Client: My target is a VRR-NUC domain-containing protein from Gammaproteobacteria, possibly just one domain of it: MNFKEYIERKVPFRPAISQVCTVALQAPIKVPRRIRKKIAGDRVETTIEVALKQFTASLFFESVDEALEWRSPLKAEPNYNRSSQKALLGDPTTRPKRFGSAIQPFWPRPSSLAPDLVVVEYRQEPFEIENVFAAVEIKFPGDWVKQTQINDYARLMRPKTGANREKIGREKVALLRVPEDCTGSETDNRRPPTSKGAKSRR

My starting binder is a nanobody, numbered sequentially rather than by an antibody scheme: QVQLQESGGGLVQAGGSLRLSCAASGSISSLVMMGWYRQAPGKQRELVAVILSKRIFYADSVKGRFTISRDNAKNTVYLQMDSLRPEDTAVYYCNALTVGPGFQSYWGQGTQVTVSS

Predicted structure:
């Protein structure tokens, strides 16, 4: 499968996104996990350490969002209904529900989809599909990219109507491989121009 | 623009201690993260520690020996380095992430830490 288009997609705030992902790679939250395995026919209880890289990145993005009173343009693992494309919002309505309720874990449902990171157009607005600039799939070492996952995000990001809806949905999807794609300038505070209205957005 | 000024590097014997400081100045109203990275000759720059709001992250190689702290009133981050080892020898860089019109990352000039056997 050729993912070059999505790897080369321009993403606002790439230096900051890259920095968070690099922190998550180099200093992931680790949790002990008790497992039972058989050694020479006996059950032996042992503890392994599991590095939670994606969770670490998401928690970091959420911590930034919380510090910005949930007005960050970077939304960690927002959840959407696949059919209605409606966002599942916390309180306040700019917060992803999963991380806004940190004491109650959210399990994805088959009817829903959560990109690893969403970049919004307008920070003061909820992250409904119309306000999404990019949906970013983040891959850490040992993870591999599935075309079906990319296709699902592209379908999710489509406008509900319009002749170019499939193209627009596809153009919102980006792939960031950690660390290979974690490069960029020191500062990136402008969005790349689009073929339409790059300077017309509020 | 944000300027970062590191201080406190130097030469120290193995087992010794150093404290690094990094003062941020300029357009600093929205600092969200500060931290320390290091780069030894011929190696890639690596994370040492970061502090974000109430969360602190350390690289495994420094856990239990290094302590990061922040004085929000002075916009200064500190790295207390104890039980230093020769493999801690590197240039230590301060980093700050700000939020304004965009997310911007700023780096200090670096301060040399040399740990002798």
């Amino acid at each position: 499968m050729n993912f070059k288009e999505y790897i080369e997609r321009k993403v606002p705030f790439r230096p900051a996104i890259s920095q968070v992902c690099t922190v998550a790679l180099q200093a992931p939250i680790k949790v002990p996990r008790r497992i039972r395995k058989k050694i020479a026919g006996d059950r032996v209880e042992t503890t392994i350490e599991v590095a939670l890289k994606q969770f670490t990145a998401s928690l970091f993005f959420e911590s930034v969002d919380e510090a910005l009173e949930w007005r960050s343009p970077l939304k960690a693992e927002p959840n959407y209904n696949r059919s209605s494309q409606k966002a599942l919002l916390g309180d306040p309505t700019t917060r992803p529900k999963r991380f806004g309720s940190a004491i109650q874990p959210f399990w994805p449902r088959p009817s829903s989809l959560a990109p690893d990171l969403v970049v919004v157009e307008y920070r003061q607005e909820p992250f409904e599909i119309e306000n999404v600039f990019a949906a970013v799939e983040i891959k850490f070492p040992g993870d591999w990219v599935k075309q079906t996952q990319i296709n699902d995000y592209a379908r999710l990001m489509r406008p509900k109507t319009g002749a170019n809806r499939e193209k627009i949905g596809r153009e919102k999807v980006a792939l960031l491989r950690v660390p290979e794609d974690c490069t960029g300038s020191e500062t990136d505070n402008r969005r790349p121009p689009t073929s339409k209205g790059a300077k017309s957005r509020r | 623009q944000v300027q970062l000024q590191e201080s406190g590097g130097g030469l120290v014997q193995a087992g010794g201690s150093l404290r690094l400081s990094c003062a941020a100045s300029g357009s600093i109203s929205s600092l969200v993260m500060m931290g320390w990275y290091r780069q030894a000759p011929g190696k890639q720059r690596e994370l040492v520690a970061v502090i974000l709001s109430k969360r602190i992250f350390y690289a495994d190689s420094v856990k239990g020996r290094f302590t990061i702290s922040r004085d929000n009133a002075k916009n200064t981050v500190y790295l207390q380095m104890d039980s230093l080892r020769p493999e801690d020898t590197a240039v230590y860089y301060c980093n700050a992430l700000t939020v304004g019109p965009g997310f911007q990352s700023y780096w200090g000039q670096g301060t040399q830490v040399t740990v002798s056997s």

Where does it sit?

Consultant: On a mostly helical face of the target, including Gln19, Val23, Phe60, Ser63, Val64 and Leu68, with neighbouring loops and strands. All structures and binding effects here are computed, not measured. We compare each design with the parent sequence, meaning the best so far.

Client: Binder Asn95 in CDR3 hydrogen-bonds to target Gln19, and Gly102 grazes target Phe13 and Arg123. Does Asn95Ser/Gly102Ser lose or gain affinity?

Consultant: It loses a lot of predicted affinity, and no reliable pose emerges. Serine may be too short to reach Gln19, or the loop may need glycine's flexibility.

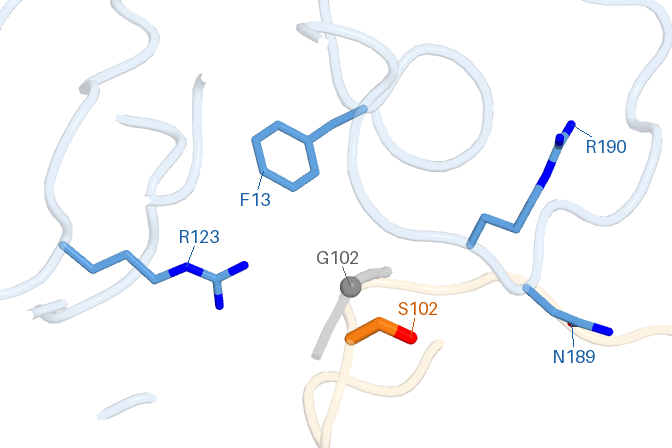
Gly102Ser near target Phe13, Arg123, Asn189 and Arg190, with the old side chain gray, the new one orange and target residues blue. These views use one predicted model apiece and draw its polar contacts as dashes; some don't hold up in repeat predictions, and the text doesn't count them.

Client: Arg55 in CDR2 lies against target Leu59 and hydrogen-bonds to Ser63, while Pro101 brushes target Phe13 and Arg123. Before I order Arg55Ile/Pro101Gly, does it hurt binding?

Consultant: Yes, predicted binding suffers badly, and the placement is uncertain. Isoleucine cannot make that hydrogen bond, and glycine may loosen CDR3. Either could matter.

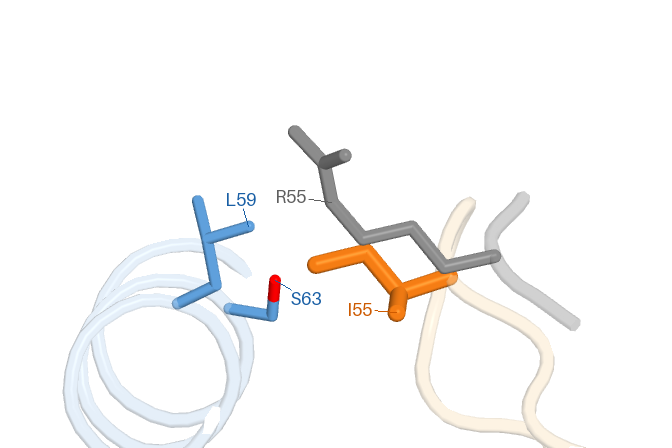
Arg55Ile beside target Leu59 and Ser63.

Client: Gly100's backbone hydrogen-bonds to target Arg123, and Phe103 nestles among target Phe13, Ala16, Val64, Pro73 and Leu74. What happens with Gly100Ala/Phe103Leu?

Consultant: Binding likely goes down. Ala100 makes no lasting contact, and Leu103 keeps Phe13, Ala16 and Leu74 but loses Val64 and Pro73. Leucine probably underfills this hydrophobic pocket, though the lost hydrogen bond may also count.

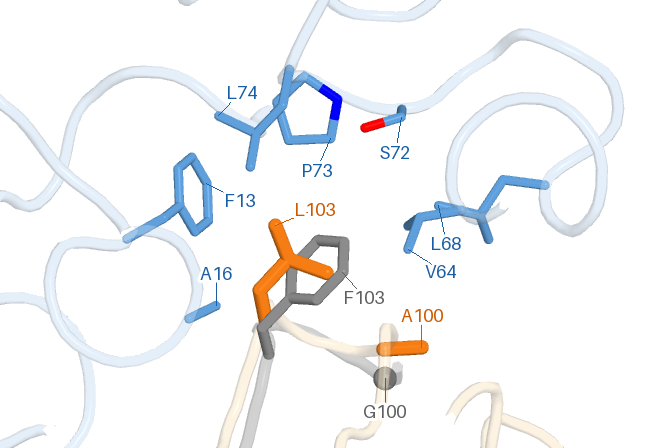
Gly100Ala/Phe103Leu with target Phe13, Ala16, Val64, Leu68, Pro73 and Leu74.

Client: Arg55 and Asn95 hydrogen-bond to target Ser63 and Gln19, respectively. Is Arg55Val/Asn95Gln harmful or helpful?

Consultant: Very harmful in the prediction, with no dependable pose. Valine has no polar group to offer, and glutamine's extra length may misplace the amide.

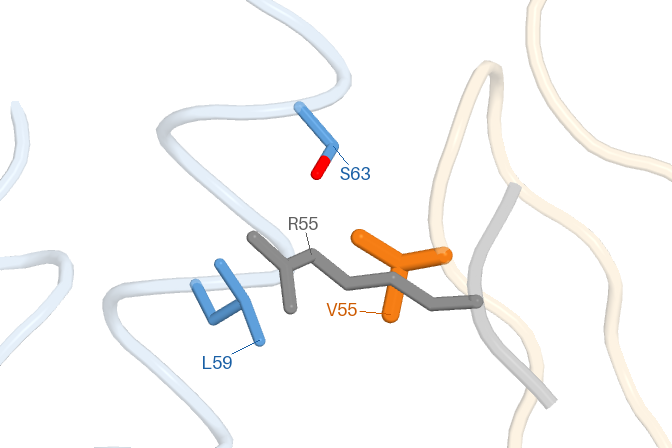
Arg55Val beside target Leu59 and Ser63.

Client: Leu52 in CDR2 rests on target Phe60, Ser63 and Val64, and Ser105 in CDR3 hydrogen-bonds to target Gln19. What if we go with Leu52Ser/Ser105Thr?

Consultant: Modelled binding gets much weaker, and the nanobody finds no clear position. Serine gives up hydrophobic bulk, while threonine's added methyl may crowd Gln19.

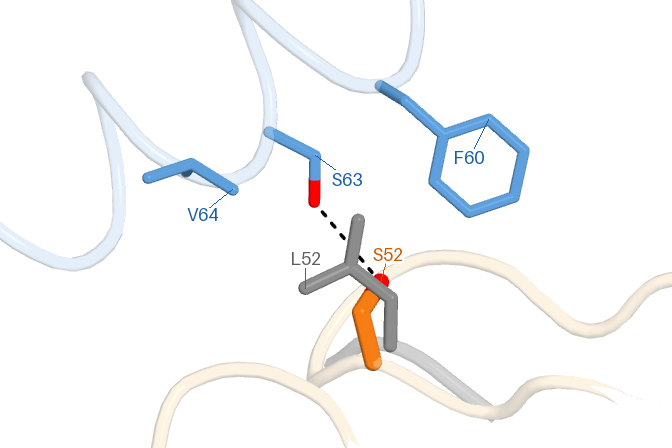
Leu52Ser facing target Phe60, Ser63 and Val64.

Client: Val50 sits against target Val23 and Phe60, and Tyr58 skims target Ala27. Does Val50Ala/Tyr58Phe lose or gain affinity?

Consultant: It loses predicted affinity. Ala50 has no stable contact, and Phe58 only brushes target Gln26 and Ala27. Binder Phe57 trades target Ile29 for Val23, and binder Arg55 loses its bond to Ser63. A gap left by alanine may let CDR2 shift.

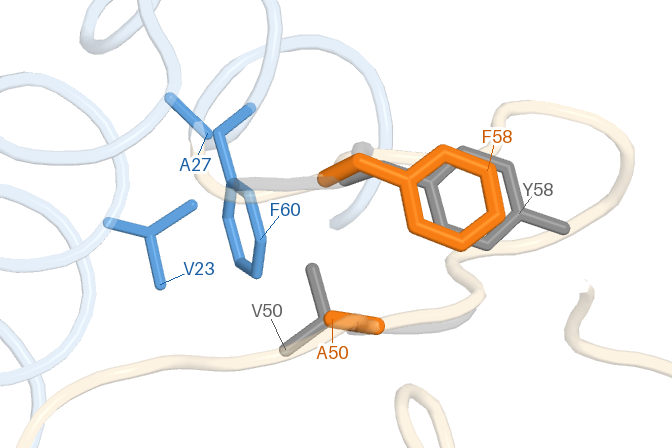
Val50Ala/Tyr58Phe with target Val23, Ala27 and Phe60.

Client: Leu52 covers target Phe60, Ser63 and Val64, and Leu97 in CDR3 touches target Ala16. Would Leu52Gly/Leu97Ser hurt binding?

Consultant: Yes, severely, by prediction, and no trustworthy pose remains. Both swaps remove nonpolar surface that probably shields the target's helices from water.

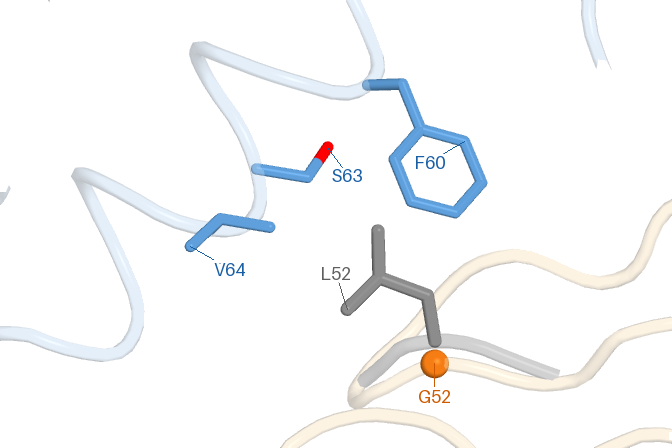
Leu52Gly, overlaid on the parent's pose, with target Phe60, Ser63 and Val64.

Client: Met33 in CDR1 contacts target Gln19 and Phe60, and Arg55 meets target Leu59 and Ser63. What happens to binding with Met33Ile/Arg55Ile?

Consultant: It likely falls, and the pose is uncertain. Branched isoleucine may fit less well than flexible methionine, but losing arginine could explain it too.

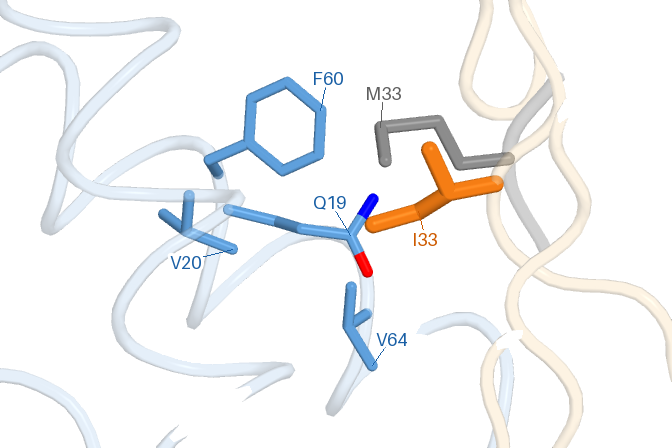
Met33Ile among target Gln19, Val20, Phe60 and Val64.

Client: Ser105 hydrogen-bonds to target Gln19. Is Ser105Asp alone harmful or helpful?

Consultant: Strongly harmful to the modelled complex, which has no settled pose. This time the position is isolated. The spot may suit only a small hydroxyl, with aspartate bringing unwanted bulk and charge.

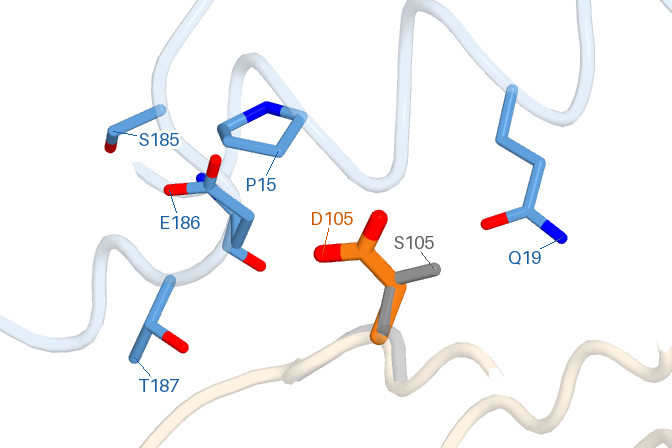
Ser105Asp, overlaid on the parent's pose, near target Pro15, Gln19 and Glu186.

Client: And if we go with Arg55Lys/Ser105Asp, changing the partners of target Ser63 and Gln19 together?

Consultant: Predicted binding gets far weaker, again without a credible pose. Lysine preserves the positive charge, but Ser105Asp alone is enough for such a drop, so we learn little about it.

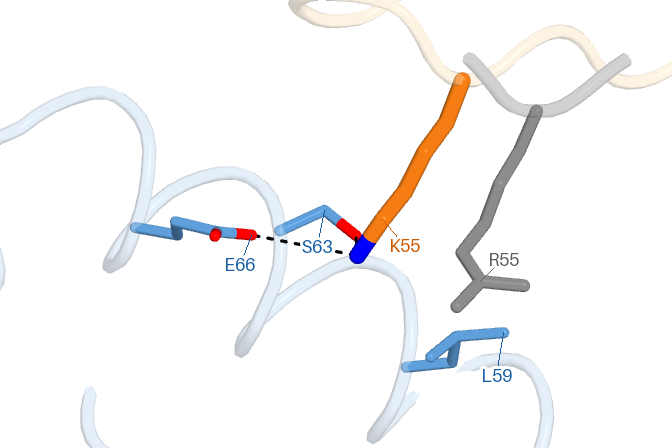
Arg55Lys near target Leu59, Ser63 and Glu66.

Client: Leu97 leans on target Ala16, and Ser105 bonds to target Gln19. Does Leu97Pro/Ser105Gln lose or gain affinity?

Consultant: Predicted affinity drops sharply, with no convincing placement. Proline may distort the CDR3 backbone, and glutamine, like the other replacements at 105, is bigger than serine.

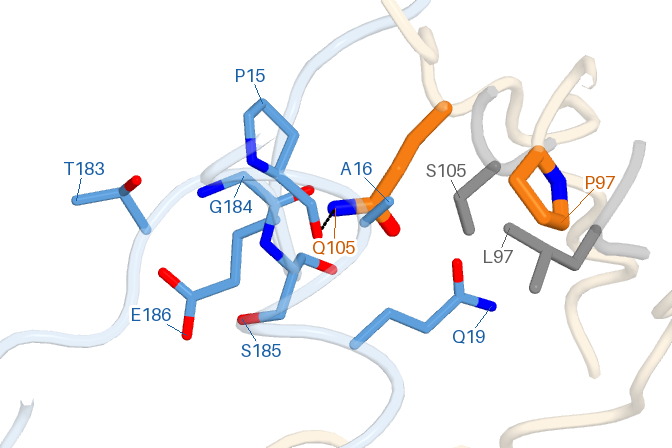
Leu97Pro/Ser105Gln near target Pro15, Ala16, Gln19 and Glu186.

Client: Val32 in CDR1 has no steady contact, and Gln104 just reaches target Asn189. Before Val32Leu/Gln104Ser goes on the order sheet, does it hurt?

Consultant: No, it is predicted to help, and this becomes the parent sequence. Leu32 lightly touches target Val64, Ala67 and Leu68, while Ser104 skims target Asp188 and Arg190. Leucine's reach may extend the hydrophobic interface, but neither swap can take sole credit.

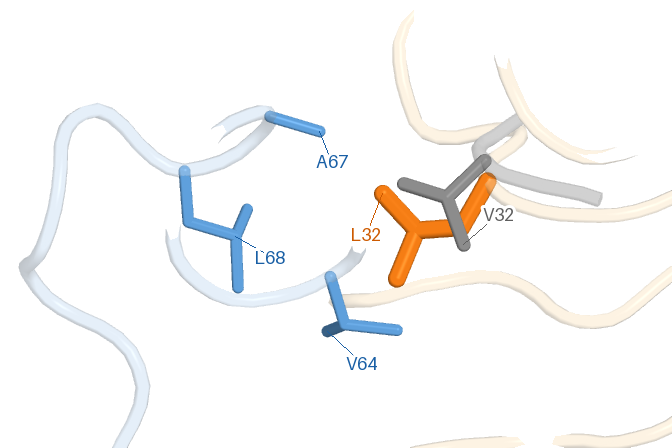
Val32Leu beside target Val64, Ala67 and Leu68.

Client: Leu32 now brushes that helix, and Asn95 bonds to target Gln19. What happens to binding with Leu32Phe/Asn95Gln?

Consultant: It likely goes down steeply, leaving the pose unresolved. The ring may be too bulky, although Asn95Gln also appears in an earlier design that fares as poorly.

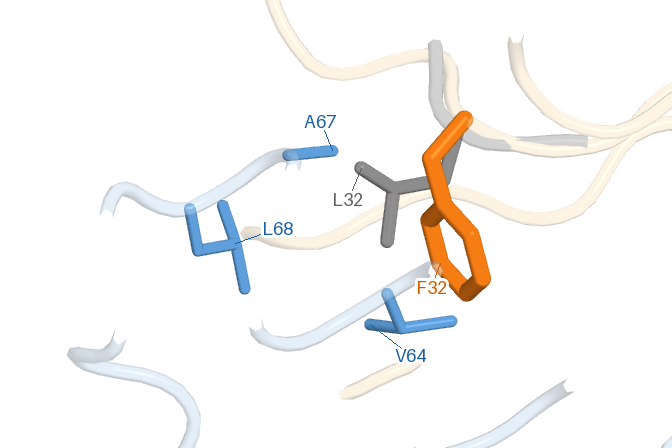
Leu32Phe beside target Val64, Ala67 and Leu68.

Client: Val99 in CDR3 rests against target Leu68. Is Val99Tyr harmful or helpful?

Consultant: Helpful, according to the prediction, so it joins the parent sequence. Tyr99 keeps Leu68 and reaches target Pro73 and Arg123. The broad ring probably covers enough extra surface to outweigh a lost hydrogen bond between binder Pro101's backbone and Arg123.

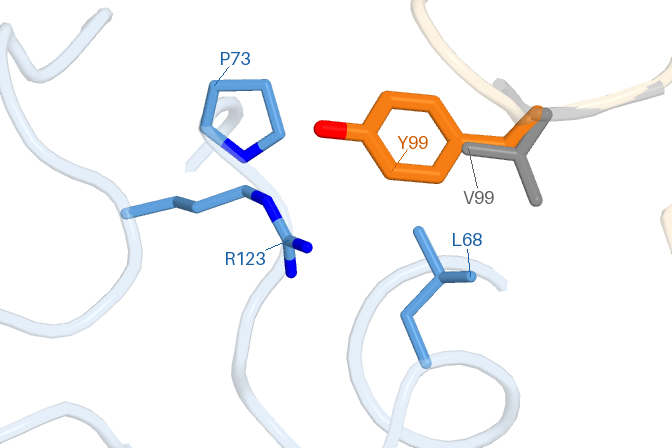
Val99Tyr with target Leu68, Pro73 and Arg123.

Client: Phe57 in CDR2 contacts target Val23, Ile29, Thr56 and Phe60, and Pro101 now lies against target Arg191. What if we go with Phe57Gln/Pro101Arg?

Consultant: Predicted binding improves, and both swaps carry forward. Gln57 stays against Phe60 and hydrogen-bonds to the backbone of target Ala27. Binder Arg55 now also meets Phe60, while Arg101 has no persistent contact. The new bond may repay the lost packing, though the swaps are not separated.

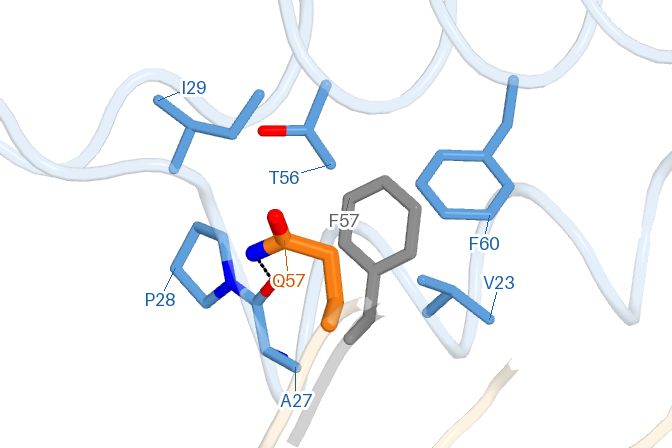
Phe57Gln with target Val23, Ala27, Ile29, Thr56 and Phe60.

Client: Which design is best overall?

Consultant: That one, combining Val32Leu/Phe57Gln/Val99Tyr/Pro101Arg/Gln104Ser. It is predicted to bind far better than the start, with a confidently modelled interface. Its sequence is: QVQLQESGGGLVQAGGSLRLSCAASGSISSLLMMGWYRQAPGKQRELVAVILSKRIQYADSVKGRFTISRDNAKNTVYLQMDSLRPEDTAVYYCNALTYGRGFSSYWGQGTQVTVSS

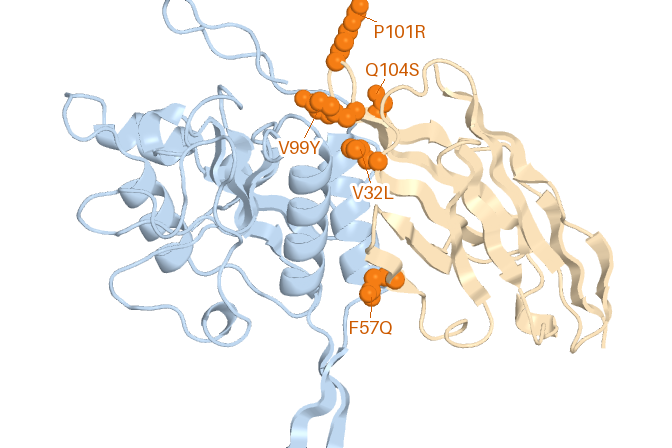
The final complex, with the target pale blue, the binder pale orange and side chains differing from the start as orange spheres.

Client: So what does this target want from a binder?

Consultant: The predictions favor a hydrophobic core with well-placed polar partners. Binder Met33, Val50 and Leu52 surround target Phe60, Leu97 covers target Pro15 and Ala16, and aromatic Phe103 fills the pocket by target Phe13 and Leu74. Binder Leu32 and Tyr99 both meet target Leu68, with tyrosine preferred to valine at 99, although its extra contacts do not persist in the final model.

For hydrogen bonds, they favor short binder Asn95 and Ser105 at target Gln19, Arg55 at target Ser63, and Gln57 at target Ala27's backbone. In the binder's framework, Leu47 contacts target Val23 and Gln26, and Asp60 forms a salt bridge with target Lys30, but neither is varied here.

They argue against shrinking the hydrophobic core or replacing Arg55, Asn95 or Ser105. Most of those warnings rest on paired swaps, so the firmest is to avoid aspartate at 105.